A 65-residue minibinder against Acidithrix ribosomal-protein-alanine N-acetyltransferase

The starting design was a helical minibinder that laid its second and third helices against the target, ribosomal-protein-alanine N-acetyltransferase from Acidithrix. All structures and outcomes described here were predicted by computation, and none was measured in an experiment.

Target sequence: MVLRIKSEDPTVGPGELSINPMRKKDLSAIHEIEKLVYPKPWSVGVFLSELAHHKERSYSVAVLGGAVVGYSGVMYVLEDAHITNIAVHPDFHRHHIGSALMYSLVLEALDYGAKNLTLEVRVTNLAAQRMYASFGFMPVGVRKGYYQENNEDAIIMWVYEVDTTEYRDRLVQLASKRNLSARRRHFRWFK

Starting binder sequence: MKKKTLKEYLEEVAEEFTDEEFEEFAEFVREFLKERYGIKDVDKITMTLKEFEKLYLLFLLSEKR

Backbone model:
């Protein structure tokens, strides 16, 4: 075991990742990551508007060593959780932060009562596609020219029927294999 | 909450957009719902006004990337 790192947070060991609700104080760091990851970064104002819609939105940050290193967001539409953001600072890609963010979002979506999950991903982003596939996402369509800066297509991916025992079993296996942790007592699916 | 069909909502808001904006939004919503439900004709799907507004907000977020 290589990961004997003590936490600065009582619930997270040193050098371990924590996933926390996004707060206004995080937005400066998030905007810096936005500029590194997206050709059209969301403004701080867009994030402020999203945080104001706490009933239909959920935004989180990934913190490692006291620094924001990634973030995620979901919007609930109909009976579905639409993942609007998953972004990781490029220097931290090898720390499985994207998987931790996704795991946390999925648990929140299940707690919300979502029946399905969906997202869009660039056809060229094979690493993200493989990570989403591990959570059960399957390609169901293509949006031609979806990403305007380079006219790149998006793959539309869905996971259906996430409110089932079968999907919960997938998450339990994923958490065990990846050594992922989630907040205790607020997620009945974590046990 | 009162429900209307997608077709009814799209007809009610068409005049609030330029033709280009309306076609982009209508295509986005139709494709989303086709993928969601696995059917080709989604115009008769019913939803509340709040649900329709959320689809518009989702469209706007997708355009900001």
């Amino acid at each position: 075991m290589v990961l004997r790192i003590k936490s600065e947070d009582p619930t997270v060991g040193p050098g371990e990742l924590s996933i926390n609700p996004m707060r206004k104080k995080d937005l400066s760091a998030i905007h810096e990551i936005e500029k590194l990851v997206y050709p059209k970064p969301w403004s701080v104002g867009v994030f402020l508007s999203e945080l104001a819609h706490h009933k239909e939105r959920s935004y989180s940050v990934a913190v490692l060593g006291g620094a924001v290193v990634g973030y995620s967001g979901v919007m609930y539409v109909l009976e579905d959780a639409h993942i609007t953001n998953i972004a990781v600072h490029p220097d931290f890609h090898r720390h499985h932060i994207g998987s931790a963010l996704m795991y946390s979002l999925v648990l929140e979506a299940l707690d919300y009562g979502a029946k399905n999950l969906t997202l869009e991903v660039r056809v060229t982003n094979l690493a993200a596609q493989r990570m989403y596939a591990s959570f059960g996402f399957m390609p169901v369509g293509v949006r031609k020219g979806y990403y305007q800066e380079n006219n790149e297509d998006a793959i539309i991916m869905w996971v259906y029927e996430v409110d089932t025992t079968e999907y919960r079993d997938r998450l339990v296996q994923l958490a065990s294999k990846r050594n992922l942790s989630a907040r205790r007592r607020h997620f009945r699916w974590f046990k | 909450m009162k429900k209307k069909t997608l077709k009814e909502y799209l007809e009610e808001v068409a005049e609030e957009f330029t033709d280009e904006e309306f076609e982009e939004f209508a295509e986005f919503v139709r494709e989303f719902l086709k993928e969601r439900y696995g059917i080709k004709d989604v115009d008769k799907i019913t939803m509340t006004l709040k649900e329709f507004e959320k689809l518009y907000l989702l469209f706007l977020l997708s355009e900001k990337r």

On binder helix 2, Phe32, Glu35 and Arg36 covered a patch around the target's Trp158, Asp80 and Arg143. Helix 3 set Leu55, Leu58 and Leu61 along a largely nonpolar strip formed by the target's Val77, Met75 and Trp42, and the binder's terminal Arg65 reached the target's Glu34. Each candidate was made from, and compared with, the best design up to that point, called the parent sequence.

As a result of R65L, predicted affinity toward the target fell. The binder's Arg65 had formed a salt bridge with the target's Glu34 while lying against Tyr38 and Trp42. The leucine variant could not be placed reliably, but the missing charge and shorter reach were plausible causes.

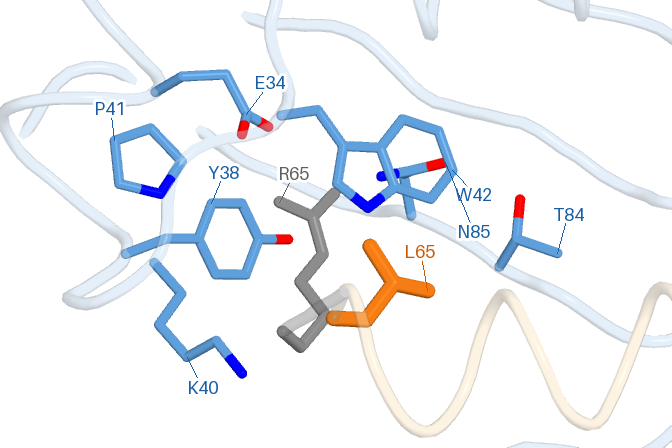
R65L superposed on the parent's pose, with the old side chain in gray, the new one in orange, and target residues including Glu34, Tyr38 and Trp42 in blue. The close-ups each come from a single predicted structure, whose polar contacts are dashed; the description keeps to bonds found in a majority of the models.

Against the parent sequence, S62F was predicted to give a poorer binder. The binder's Ser62, on helix 3, had only grazed the target's Tyr146. A rigid aromatic ring may have been hard to fit there, although the variant yielded no dependable structure to confirm this.

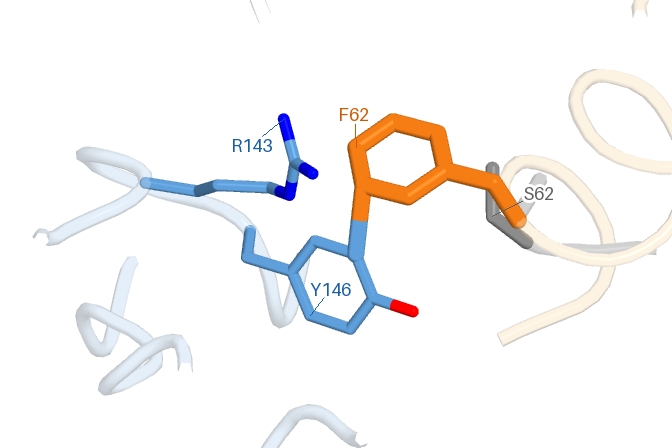
S62F beside target residues Arg143 and Tyr146.

Computationally, the binder carrying L55D bound less well than the parent sequence. Its Leu55 had rested on the target's Val77, and with aspartate the binding mode became uncertain. Pressing a carboxylate against a nonpolar side chain probably cost hydration and returned nothing.

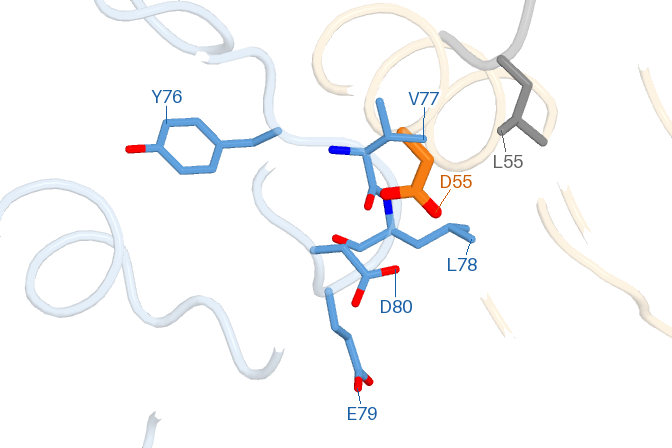
L55D superposed on the parent's pose, near target residues Val77, Leu78 and Asp80.

With L58V, modelled affinity was diminished. The binder's Leu58 had nestled among the target's Met75, Val77 and His82, whereas the variant had no trustworthy placement. Valine is also nonpolar, but it is shorter and less suited to a helix, and either difference could have mattered.

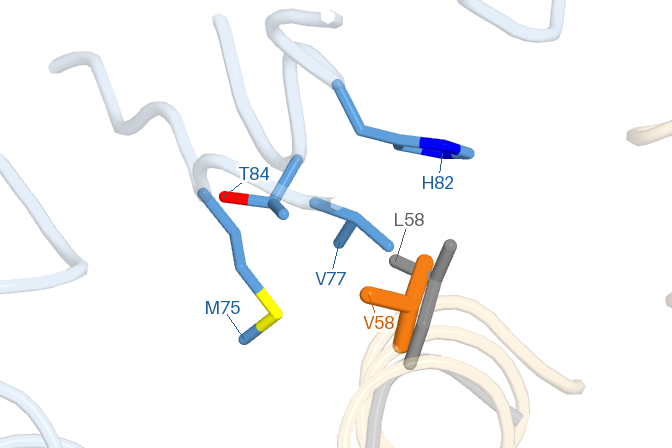
L58V among target residues Met75, Val77, His82 and Thr84.

The swap F32Y brought a gain in predicted affinity and was carried forward. The binder's Phe32 had lain against the target's Trp158. Tyrosine kept that contact and added a hydrogen bond to the target's Asp80, while the binder's Glu35 also settled against Trp158. The hydroxyl appeared to supply a polar partner for Asp80 at no cost to the aromatic packing.

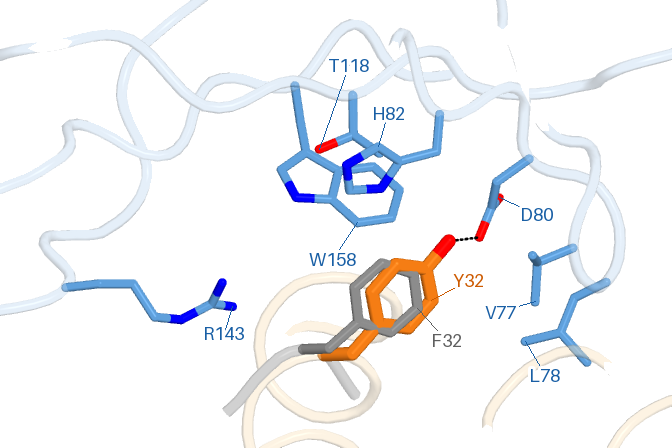
F32Y with surrounding target residues, including Asp80, His82 and Trp158.

Against the parent sequence, S62M was predicted to give a better binder, and it was kept. Where serine had brushed only the target's Tyr146, methionine lightly touched His82 and Glu120 as well. Such faint contacts explained little, but a flexible chain may have fitted a space that phenylalanine could not.

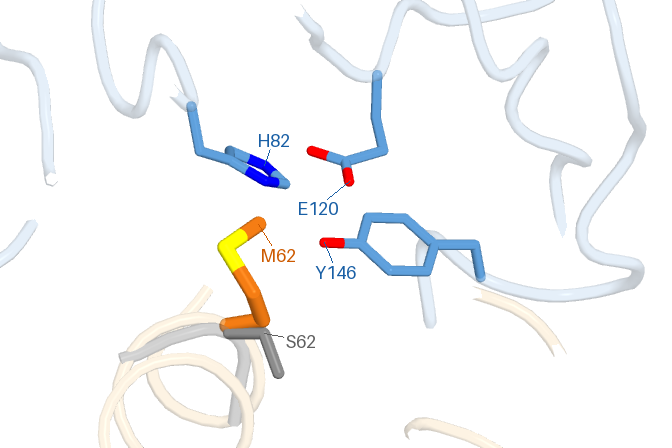
S62M near target residues His82, Glu120 and Tyr146.

Computationally, the candidate carrying F28W+K64M bound more favorably, and it became the parent sequence. Neither position changed partners: binder residue 28 still skimmed the target's Arg143, and residue 64 still leaned on the target's Val46, which may have preferred an uncharged neighbor. Elsewhere, the binder's Lys50 gained a salt bridge to the target's Glu56 and its Arg65 a hydrogen bond to Asn85, while its Leu58 lost contact with Val77. Neither swap could be credited alone.

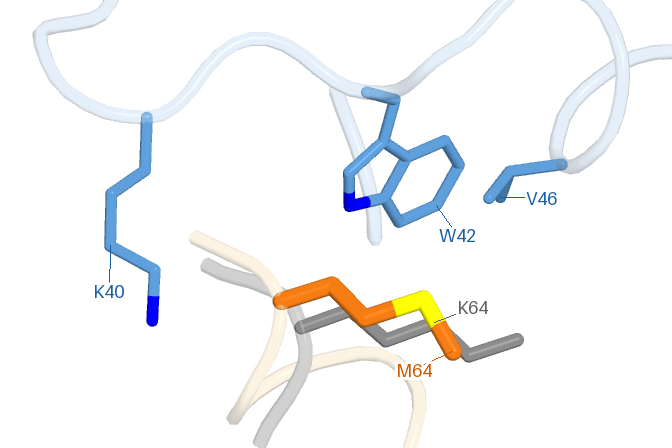
K64M beside target residues Lys40, Trp42 and Val46.

With R36H, modelled affinity stayed about the same, and the parent sequence stood. The binder's Arg36 had formed salt bridges with the target's Glu79 and Asp80. Histidine instead hydrogen-bonded to Asp80, stayed against Trp158 and reached Leu78, and the binder's Leu58 regained the target's Val77. The new contacts seemed to offset the lost charge pairing.

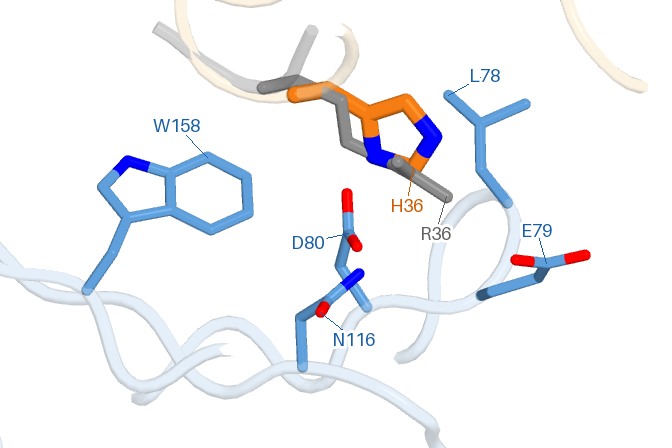
R36H among target residues Leu78, Glu79, Asp80 and Trp158.

As a result of Y32S+L57V+L61Q+M64E, predicted affinity dropped sharply, and no reliable complex emerged. In the parent sequence, Tyr32 had engaged the target's Asp80 and Trp158, Leu57 had met its Met75, Leu61 its Trp42 and Glu50, and Met64 its Val46. Removing nonpolar surface from both helices at once was the likely problem, though the blame could not be divided.

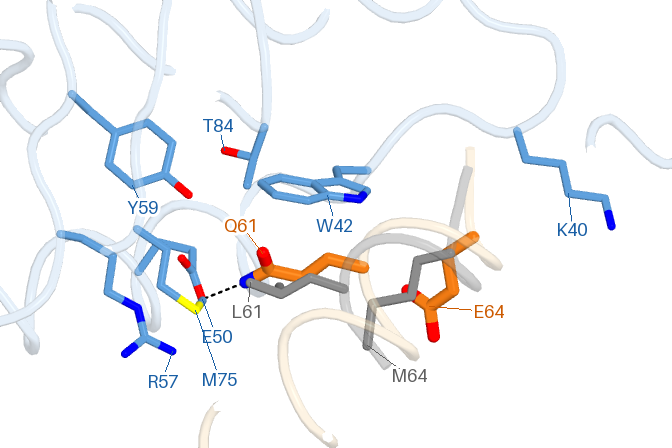
L61Q+M64E with target residues including Lys40, Trp42 and Glu50.

Against the parent sequence, L55F+L61N was predicted to give a far poorer binder. Phe55 kept the target's Val77 and added Leu78, while Asn61 stayed on the target's Trp42, touched Met75 and hydrogen-bonded to Glu50. The binder's Leu58 and Met64 gained contacts too, but its Arg36 and Lys50 lost salt bridges to the target's Glu79 and Glu56, and its Met62 left Thr84. A small polar amide may have been a poor substitute for leucine beside Trp42, though the phenylalanine could also have contributed.

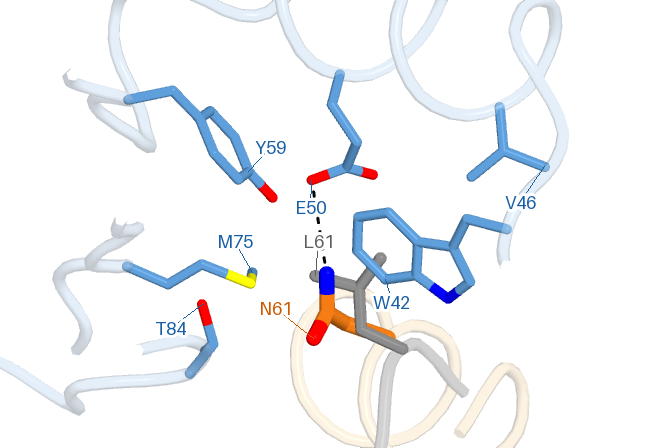
L61N near target residues Trp42, Glu50, Met75 and Thr84.

Computationally, the binder carrying E35F+R36A+K54I+L57E bound comparably to the parent sequence, and it was not kept. Phe35 gave up the salt bridge to the target's Arg143 but still covered Val140, Ile156 and Trp158, and the binder's Glu31 took over the bridge. Ala36 lost its links to the target's Glu79 and Asp80, retaining only Trp158. Ile54 kept lysine's packing without its bridge to the target's Glu56, and Glu57 traded the target's Met75 for a salt bridge with the target's Arg57. Gains and losses apparently cancelled.

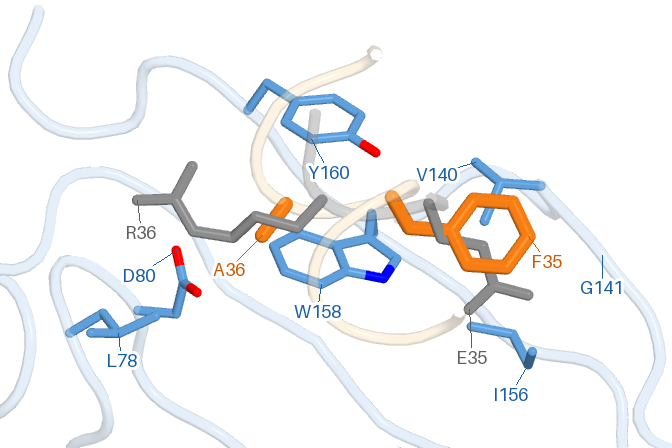
E35F+R36A with target residues including Asp80, Val140, Ile156 and Trp158.

With A14E+L49A+L57Q, modelled affinity improved, and all three swaps were carried forward. Binder positions 14 and 49 had no lasting contact with the target before or after. Leu57 had sat against the target's Met75, whereas Gln57 only grazed that residue and the target's Arg57, and the binder's Leu58 recovered its contact with Val77. These changes did not clearly account for the gain.

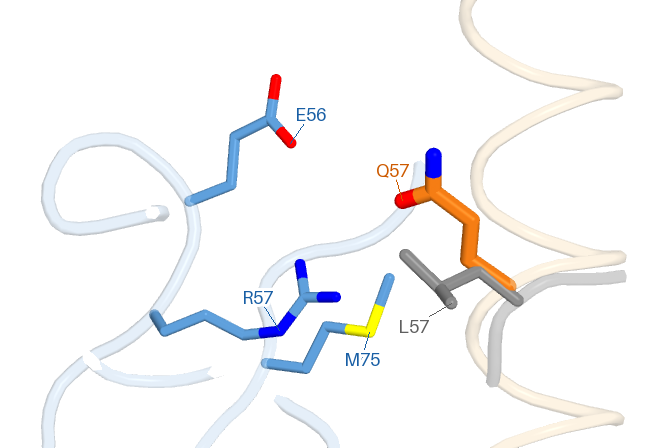
L57Q beside target residues Glu56, Arg57 and Met75.

As a result of E51Q, predicted affinity was essentially neither gained nor lost, so the binder's Glu51 stayed. Both side chains lay against the target's Leu78, a contact that presumably depended on their similar shape and not on charge.

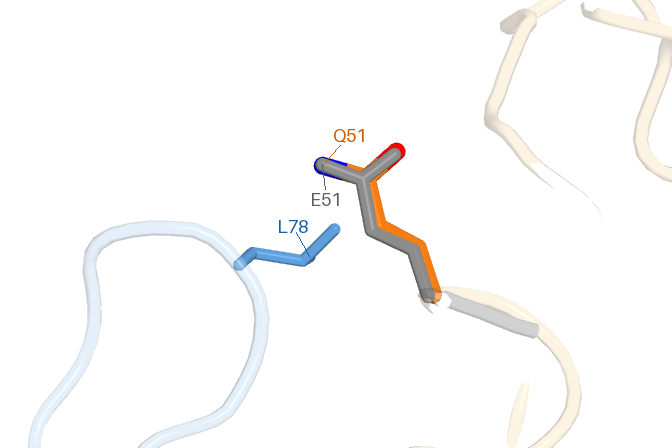
E51Q beside target residue Leu78.

Against the parent sequence, E35N+R36H+Y37T+K54L was predicted to give a better binder, and the set was adopted. Asn35 kept the target's Val140 and Trp158 and the backbone hydrogen bond to Tyr160, but let go of Ile156 and Arg143. The binder's Glu31 paired with that arginine instead, and its Trp28 closed against it. His36 again exchanged salt bridges for a hydrogen bond to the target's Asp80 and contact with Leu78, which Thr37 no longer brushed. Leu54 added the target's Met75 to Glu56 and Val77, and the binder's Gln57 hydrogen-bonded to the target's Arg57. Fuller nonpolar packing at position 54 may have helped, but only R36H had been tried alone, and it had been neutral.

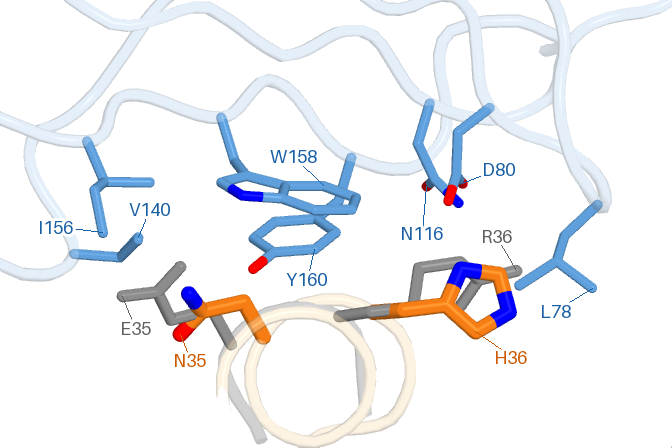
E35N+R36H with target residues including Leu78, Asp80, Val140, Trp158 and Tyr160.

Computationally, the candidate carrying L58P+R65Y bound far less favorably than the parent sequence, and its placement was unresolved. Leu58 had rested on the target's Met75 and His82, and proline probably disrupted helix 3 there. Tyrosine could not have reproduced the salt bridge from Arg65 to the target's Glu34. Both positions had already responded poorly to single swaps.

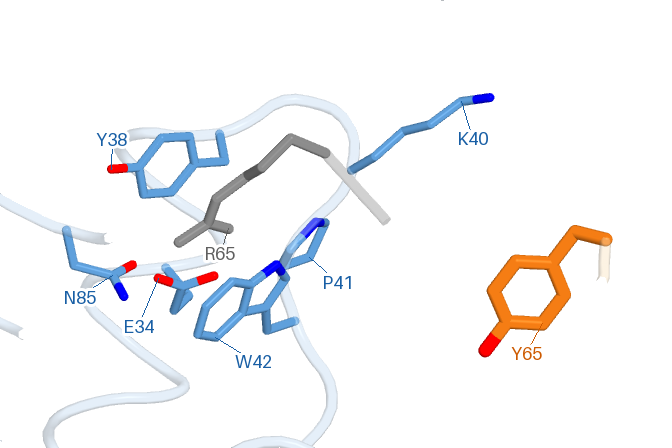
R65Y superposed on the parent's pose, near target residues Glu34, Tyr38, Trp42 and Asn85.

When E51Q was tried on this newer parent sequence, modelled affinity was roughly retained, and the swap was again left out. Contact with the target's Leu78 persisted, while the binder's Leu61 slipped off the target's Thr84 at no evident cost.

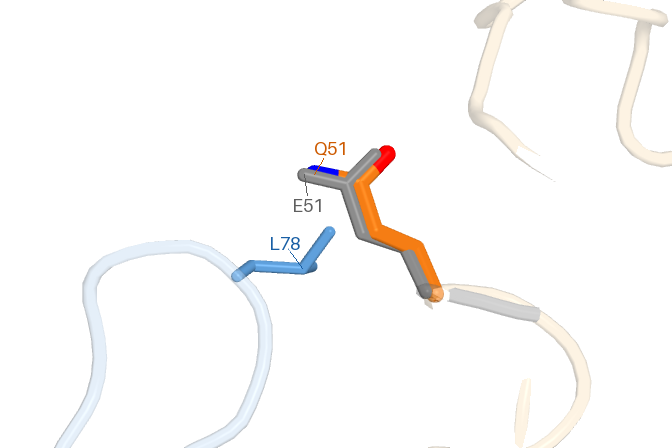
E51Q next to target residue Leu78.

As a result of E31W+L54M+L61V, predicted affinity fell steeply. Trp31 lay against the target's Gly141, Arg143 and Ile156 but lacked glutamate's salt bridge to Arg143. Met54 lost the target's Met75, and Val61 lost its Glu50 while keeping Trp42 and Thr84. New contacts from the binder's Met64 to Trp42 did not compensate. An unpaired Arg143 and thinner packing along helix 3 were both plausible causes.

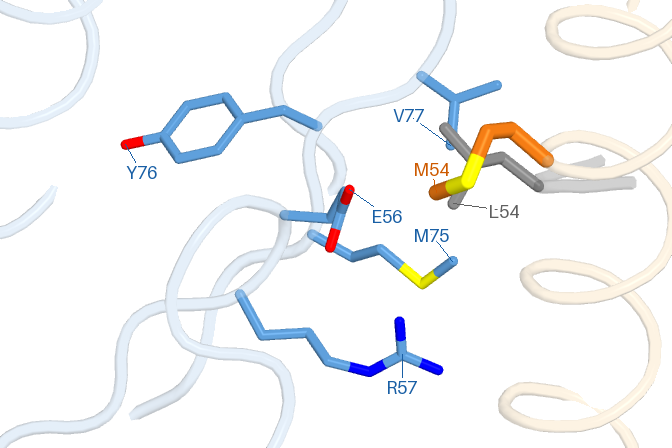
L54M among target residues including Glu56, Met75 and Val77.

The best design overall was the one that emerged from E35N+R36H+Y37T+K54L, which also carried A14E+F28W+F32Y+L49A+L57Q+S62M+K64M. It was predicted to bind far better than the starting design, and its interface was modelled with confidence.

Final binder sequence: MKKKTLKEYLEEVEEEFTDEEFEEFAEWVREYLKNHTGIKDVDKITMTAKEFELLYQLFLLMEMR

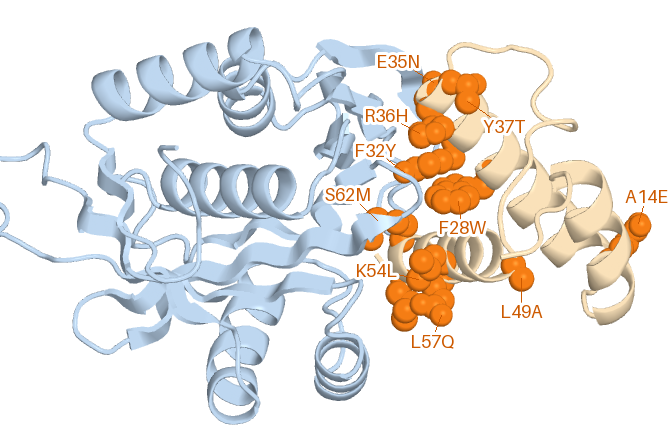
The whole final complex, with the target in pale blue, the binder in pale orange, and side chains that differ from the start as orange spheres.

On binder helix 2, the predictions favored tyrosine at position 32, with its ring on the target's Trp158 and its hydroxyl toward Asp80. Every retained design also offered an acidic partner to the target's Arg143, from either position 35 or position 31. Position 36 accepted arginine or histidine about equally.

On helix 3 and the tail, the predictions favored leucines at 55, 58 and 61 against the target's Val77, Met75 and Trp42, a flexible methionine at 62, and arginine at 65 to pair with the target's Glu34. Position 51 did not need its charge. The binder's Leu54, Gln57 and Met64, like Trp28, belonged to improved candidates but were never tested alone. The predictions argued against aspartate at 55, valine or proline at 58, phenylalanine at 62 and an uncharged residue at 65. They also argued against a polar or shorter side chain at 61, though that evidence came only from combined swaps.